User: I have a nanobody designed against a VOC domain-containing protein from the Terrabacteria group.

Target, possibly one domain of the protein: MALDVAMITVDCTDPDMLADWWANAVGGDVNAVAPGEFVMVTRQGAPALGFQRVPDPTPGKNKVHLDLHTPDKEAEVARLVGLGARETGRHSFGPDFDWVVLADPEGNAFCVAGG

Starting design: EVQLVESGGGLVQPGGSLRLSCAASGFTFEGLDLIHWVRRAPGKGEELVARILLFNGFTYYADSVKGRFTISADISKNTAYLQMNSLRVEDTAVYYCAREDLSNPKSSSDSERYHWGQGTLVTVSS

Here is the predicted structure of the unmutated complex.
């Protein structure tokens, strides 16, 4: 018997807004299991994303960091910034390892790599 | 061959209790199943009563039933339940169980994503 990652759950203040944002960012269906309290984004072939309202989400940098891959990093970064993400940094670790750090509308850091 | 069958409806006095069951056959409940109880009173549209996500047990209740009704499921018995306590005359309705398969996209056909039972009548009358 093995464990699978079925869902990654993000604690947040506004699960309705954040789930909608992430559904636009990575694609998928928004499923409002409990509106205002718990909303999911589901996609075929990937773990679900959960968004759970808590009264006091962790301030500062998030403890879990999503890393996203795309064949066209610059196009996707531009698109995500147009959706309301904020670019917060760019890093390189040799020619095969460069990525862009972004923040979602609640300030959660995530990375986009590829290209 | 895929079916949801509700049972446990009947006539009950105000203040009484009923437990509805929703037994699935032809498929097995799984974690990304969202189970709904929906009711339709005479001459009224559908009202969502409760739902449960089987993966983590998150529930939602309509304000009209909070504190009185409890949705649950037993995956090993392939059955969902609605415990209805402190029943009122306005709870009189046909109660339907529905399964929404969140592993299928919303663009899928209804037969791939949604399954509905035929309903069970609950009458609350003194």
């Amino acid at each position: 018997m093995a464990l699978d990652v079925a869902m990654i759950t993000v604690d947040c203040t506004d699960p309705d807004m954040l789930a909608d944002w992430w559904a636009n960012a990575v694609g998928g269906d928004v499923n409002a299991v409990a509106p205002g309290e718990f909303v999911m984004v589901t996609r075929q072939g990937a773990p679900a994303l959960g968004f759970q309202r808590v009264p006091d989400p962790t301030p500062g940098k998030n403890k879990v960091h999503l890393d996203l891959h795309t064949p066209d990093k610059e196009a996707e970064v531009a698109r995500l910034v147009g959706l309301g993400a904020r670019e917060t940094g760019r890093h390189s670790f040799g020619p095969d390892f460069d990525w862009v750090v972004l923040a979602d509308p609640e300030g959660n850091a995530f990375c986009v790599a590829g290209g | 061959e895929v079916q949801l069958v509700e049972s446990g409806g009947g006539l009950v006095q105000p203040g009484g209790s009923l437990r509805l069951s929703c037994a699935a056959s032809g498929f097995t409940f799984e974690g990304l199943d969202l189970i709904h109880w929906v009711r339709r009173a005479p001459g009224k549209g559908e009202e969502l009563v409760a739902r449960i996500l089987l993966f983590n047990g998150f529930t939602y209740y309509a304000d009209s039933v909070k504190g009185r009704f409890t949705i649950s499921a037993d995956i090993s018995k392939n059955t969902a339940y609605l415990q209805m306590n402190s029943l009122r005359v306005e709870d009189t309705a046909v109660y339907y169980c529905a399964r929404e398969d969140l592993s299928n996209p919303k663009s899928s056909s209804d037969s791939e994503r949604y399954h509905w039972g035929q309903g069970t009548l609950v009458t609350v009358s003194s």

How does the nanobody sit on it?

Reply: The structures and binding effects I describe are all predictions, not measurements. Numbering is sequential along each chain, with no antibody scheme.

The site centers on the target strand from D29 to A34. The binder's R51, in CDR2, hydrogen-bonds to the backbone of A32 and V33. In CDR3, K106 bonds to D29 and the V30 backbone, and R113 to N31. Around these, binder L34 in CDR1 rests against target V33, L53 against V33, F38 and M40, and Y60 against A34 and P35. Binder F55, F58, L102 and P105 complete the interface. This is our first template, meaning the best design so far, on which the next is built.

User: Binder N56 only grazes target M7 and F38. What does N56K do to the interaction?

Reply: Nothing notable; the predicted interaction holds. The lysine brushes target T9 and Q52 instead. Neither side chain engages firmly, which probably explains the tolerance. The template keeps N56.

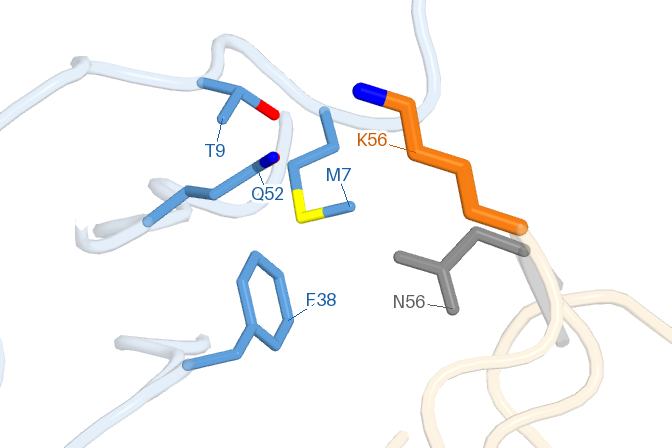
N56K, with the old side chain in gray, the new one in orange, and target M7, T9, F38 and Q52 in blue. Only one of the repeated predictions is pictured each time, with dashes for its possible hydrogen bonds; the text counts only contacts that most of the models share.

User: Binder L102 lies against target N31. Does L102V make a better or a worse binder?

Reply: A better binder, by prediction. The valine settles against target T42 instead of N31. Its shorter, branched side chain may suit the threonine's methyl group in this version of the loop. V102 joins the template.

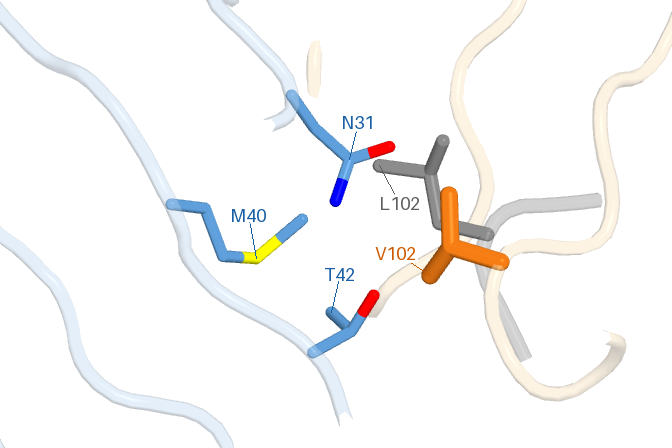
L102V beside target N31, M40 and T42.

User: Binder R113 hydrogen-bonds to target N31. Is R113N affinity-enhancing, affinity-reducing or neutral?

Reply: Strongly affinity-reducing, as modelled. The asparagine finds no lasting contact, and binder K106 loses its bond to the target V30 backbone. A new backbone bond from binder V102 to target T42 does not compensate. Asparagine can form hydrogen bonds, but is probably too short to reach N31 from here. R113 stays.

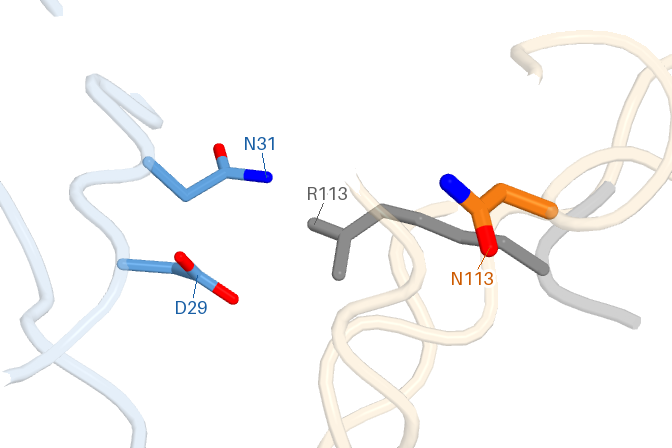
R113N with target D29 and N31.

User: Binder L34 touches target V33. Tag L34F as better, worse or a tie.

Reply: Worse in predicted binding, although the phenylalanine keeps V33 and also reaches target N31 and M40. The contacts alone don't explain the drop; the ring may be too bulky to sit comfortably. The template retains leucine.

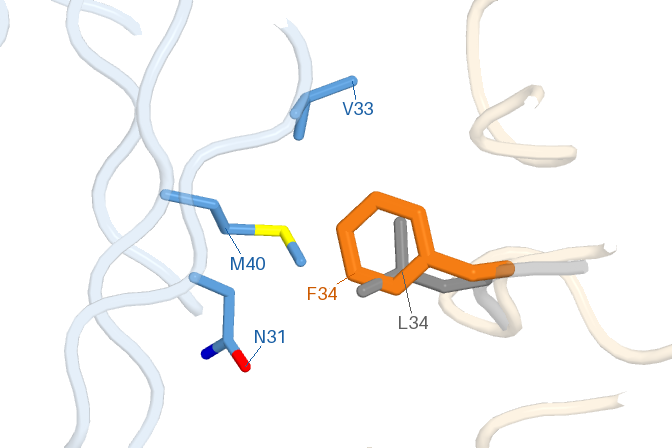
L34F near target N31, V33 and M40.

User: Binder V102 rests on target T42. Say what V102H does to the interaction.

Reply: It is expected to loosen it greatly. The histidine hydrogen-bonds to target N31 and T42 and lies against M40 and T42, but binder K106 loses its hold on target D29 and V30. Accommodating the ring seems to shift CDR3, so local gains come at the cost of the loop's attachment to the strand. V102 remains.

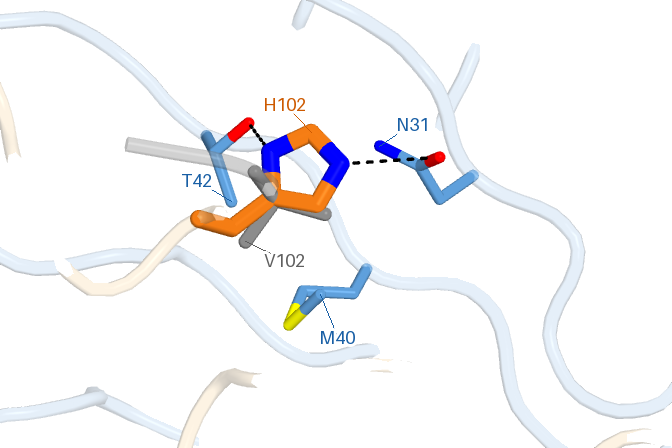
V102H with target N31, M40 and T42.

User: Binder R51 bonds to the target backbone at A32 and V33. Would R51Y give a better or a worse binder?

Reply: A far worse one, according to the prediction. This design has no reliable placement on the target, so I can't describe new contacts. A rigid tyrosine probably cannot reproduce the way arginine donates hydrogen bonds to neighboring backbone carbonyls. The template is unchanged.

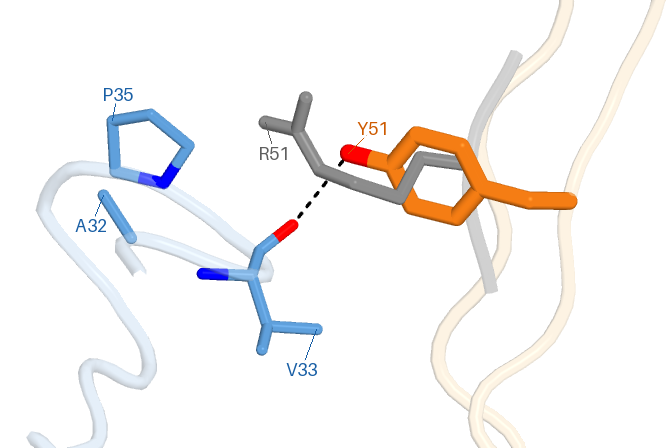
R51Y alongside target A32, V33 and P35.

User: Binder S103 makes only glancing contact with target Q44. How would you classify S103H for affinity?

Reply: Neutral, as computed. The histidine also just skims Q44, while binder V102 gains a backbone bond to target T42 with no clear benefit. Position 103 likely has room to spare at the rim of the site. The template keeps serine.

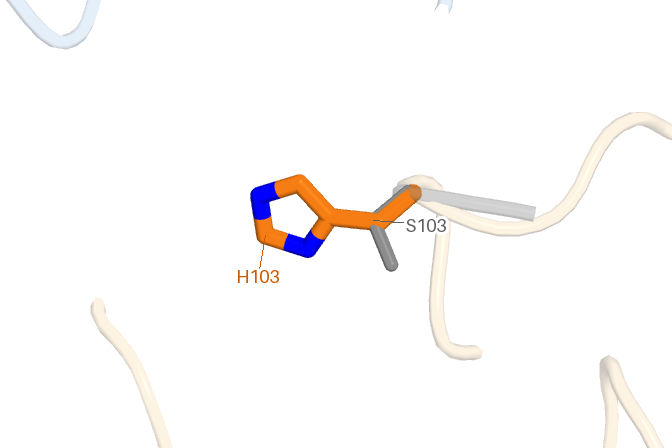
S103H, with no target residue close enough to be drawn.

User: Binder L53 nestles among target V33, F38 and M40. Is L53R better, worse or a tie?

Reply: Much worse by prediction, and no dependable bound arrangement emerges. Those target side chains form a hydrophobic patch, where burying a long, charged arginine is probably costly. L53 is retained.

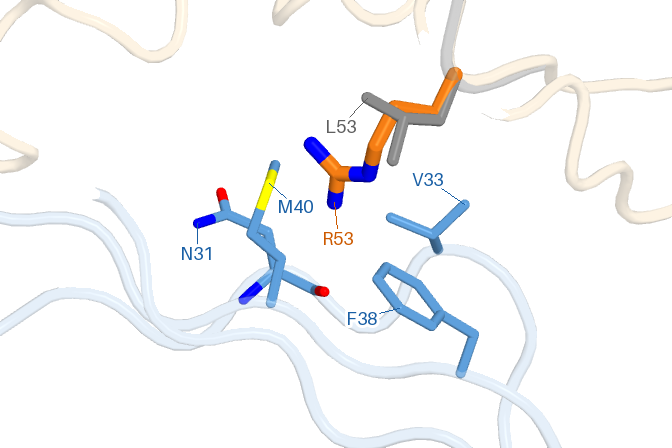
L53R overlaid on the template's pose, with target N31, V33, F38 and M40.

User: Back at binder L34, next to target V33, what does L34W do to the interaction?

Reply: It sharply loosens the modelled interaction and leaves the nanobody's position uncertain. Leucine, phenylalanine and tryptophan fare progressively worse as they grow, which suggests limited space here. L34 stays in the template.

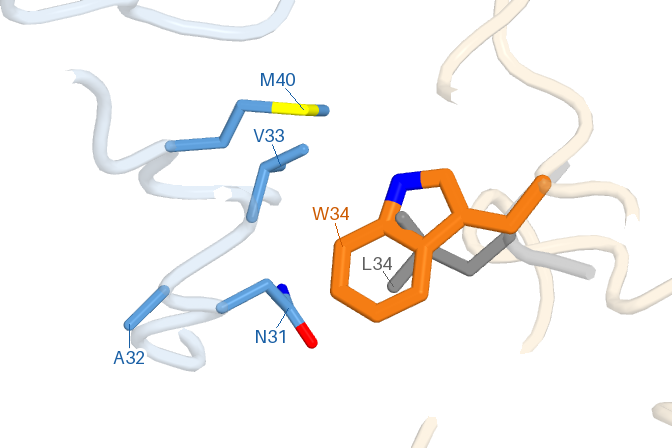
L34W beside target N31, A32, V33 and M40.

User: Binder P105 leans on target Q44. Does P105Y turn this into a better or a worse binder?

Reply: A much worse binder is predicted, with no trustworthy picture of the complex. Proline restricts the backbone and may shape CDR3 so that neighboring K106 meets the target strand. Tyrosine would remove that restraint and add bulk, and either could matter. P105 is kept.

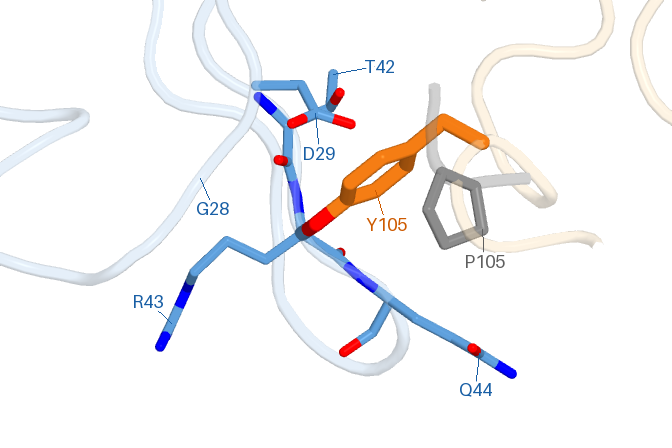
P105Y with target G28, D29, T42, R43 and Q44.

User: Binder E100 lightly brushes target N31. Classify E100R as affinity-enhancing, affinity-reducing or neutral.

Reply: Affinity-reducing in the prediction. The arginine only skims target D29 and N31. Binder L34 gains contact with N31, but binder R113 loses its bond there, and P105 parts from target Q44. Reversing the charge may repel R113 and unsettle the loop. The template keeps E100.

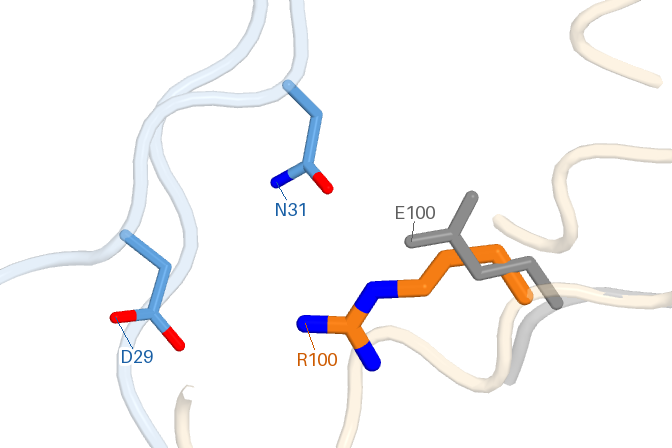
E100R near target D29 and N31.

User: Binder F58 contacts target F38 and Q52, V102 meets target T42, S103 grazes target Q44, and N104 has no consistent partner. Tag the design combining F58I, V102L, S103T and N104V: better, worse or tie?

Reply: Better, as predicted. I58 keeps target F38 but gives up Q52, and L102 lies against target N31 and M40. T103 still only grazes Q44, and V104 has no stable target contact.

Leucine's reach to M40 might extend the hydrophobic contact, or the branched residues at 103 and 104 might reshape the loop, but no substitution can be credited alone. Since valine outperforms leucine in the starting design, the preference at 102 may depend on its neighbors. All four substitutions enter the template.

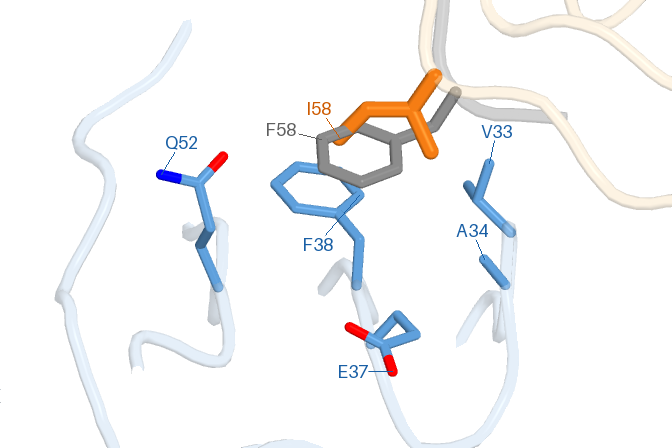
F58I with target V33, A34, E37, F38 and Q52.

User: Binder F55 sits against target A6 and M7. What does F55L do to the interaction?

Reply: It tightens the computed interaction. Leucine keeps A6 and M7, while binder L53 loses contact with target F38. Those contacts don't account for the gain, though a smaller, more flexible hydrophobic side chain may fit more easily. L55 is carried forward.

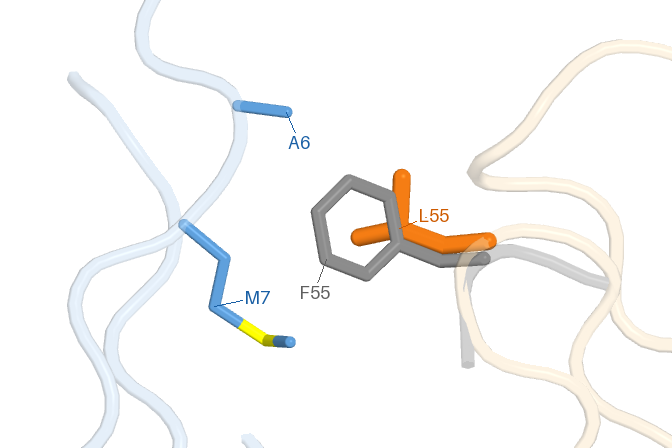
F55L beside target A6 and M7.

User: In this template, binder R51 still bonds to the backbone of target A32 and V33. Does R51Y make a better or a worse binder here?

Reply: A far worse one again, in the prediction. Here the tyrosine rests on V33 and bonds to its backbone, but the A32 bond is gone. Binder L34 also loses target V33, and Y60 loses target A34 and P35. The ring appears to displace its neighbors while doing only part of arginine's job. R51 stays.

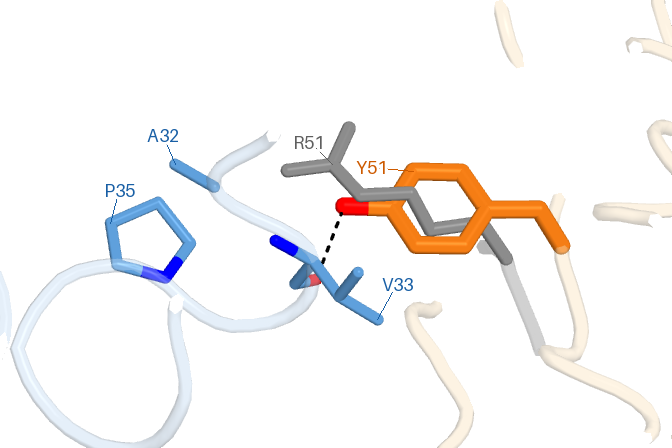
R51Y with target A32, V33 and P35.

User: And R51L, replacing that same backbone-bonding arginine: is it affinity-enhancing, affinity-reducing or neutral?

Reply: Affinity-reducing, as modelled, though less severely than tyrosine. Leucine scarcely reaches target V33, and its side chain cannot hydrogen-bond. Both replacements point to the value of arginine's backbone bonds, with the ring probably adding a steric penalty. The template is unchanged.

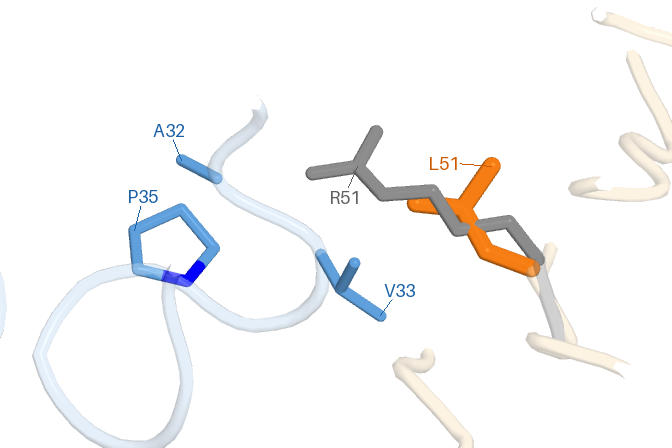
R51L near target A32, V33 and P35.

User: Which design is best overall?

Reply: The current template, which carries F55L, F58I, S103T and N104V, with position 102 back at its starting leucine. It is predicted to bind far better than the start, and its interface is modelled with confidence.

Its sequence: EVQLVESGGGLVQPGGSLRLSCAASGFTFEGLDLIHWVRRAPGKGEELVARILLLNGITYYADSVKGRFTISADISKNTAYLQMNSLRVEDTAVYYCAREDLTVPKSSSDSERYHWGQGTLVTVSS

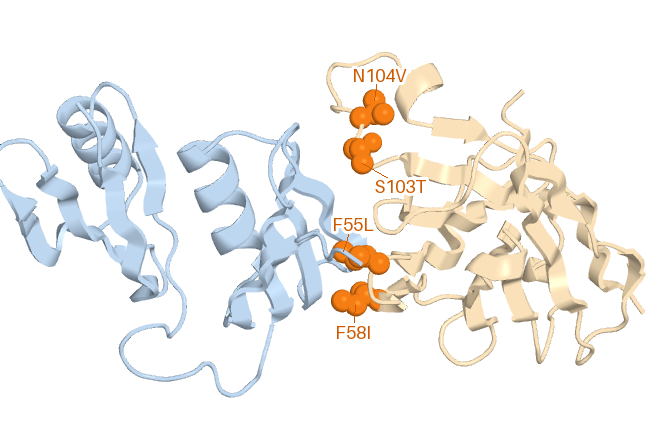
The whole final complex, with the target in pale blue, the binder in pale orange, and side chains that differ from the start as orange spheres.

User: What does this target want from a binder?

Reply: The predictions favor hydrogen bonds along the target strand. That means long arginines at binder positions 51 and 113, reaching the A32 and V33 backbone and N31 respectively. It also means a CDR3 that keeps P105 against target Q44 and K106 on D29 and V30.

Around those bonds, they favor medium-sized aliphatic side chains: binder L34 on target V33, L53 on V33 and M40, L55 on A6 and M7, and leucine or valine at 102, depending on context. Binder I58 on target F38 is supported only as part of a combination, and Y60 covers target A34 and P35 but is never varied. Binder positions 56 and 103 tolerate the substitutions tried.

They disfavor aromatic rings at binder positions 34, 51, 102 and 105, arginine at 53 or 100, and shorter replacements for R51 or R113. Extra local contacts are no guarantee of better predicted binding, especially when existing bonds to the strand are lost.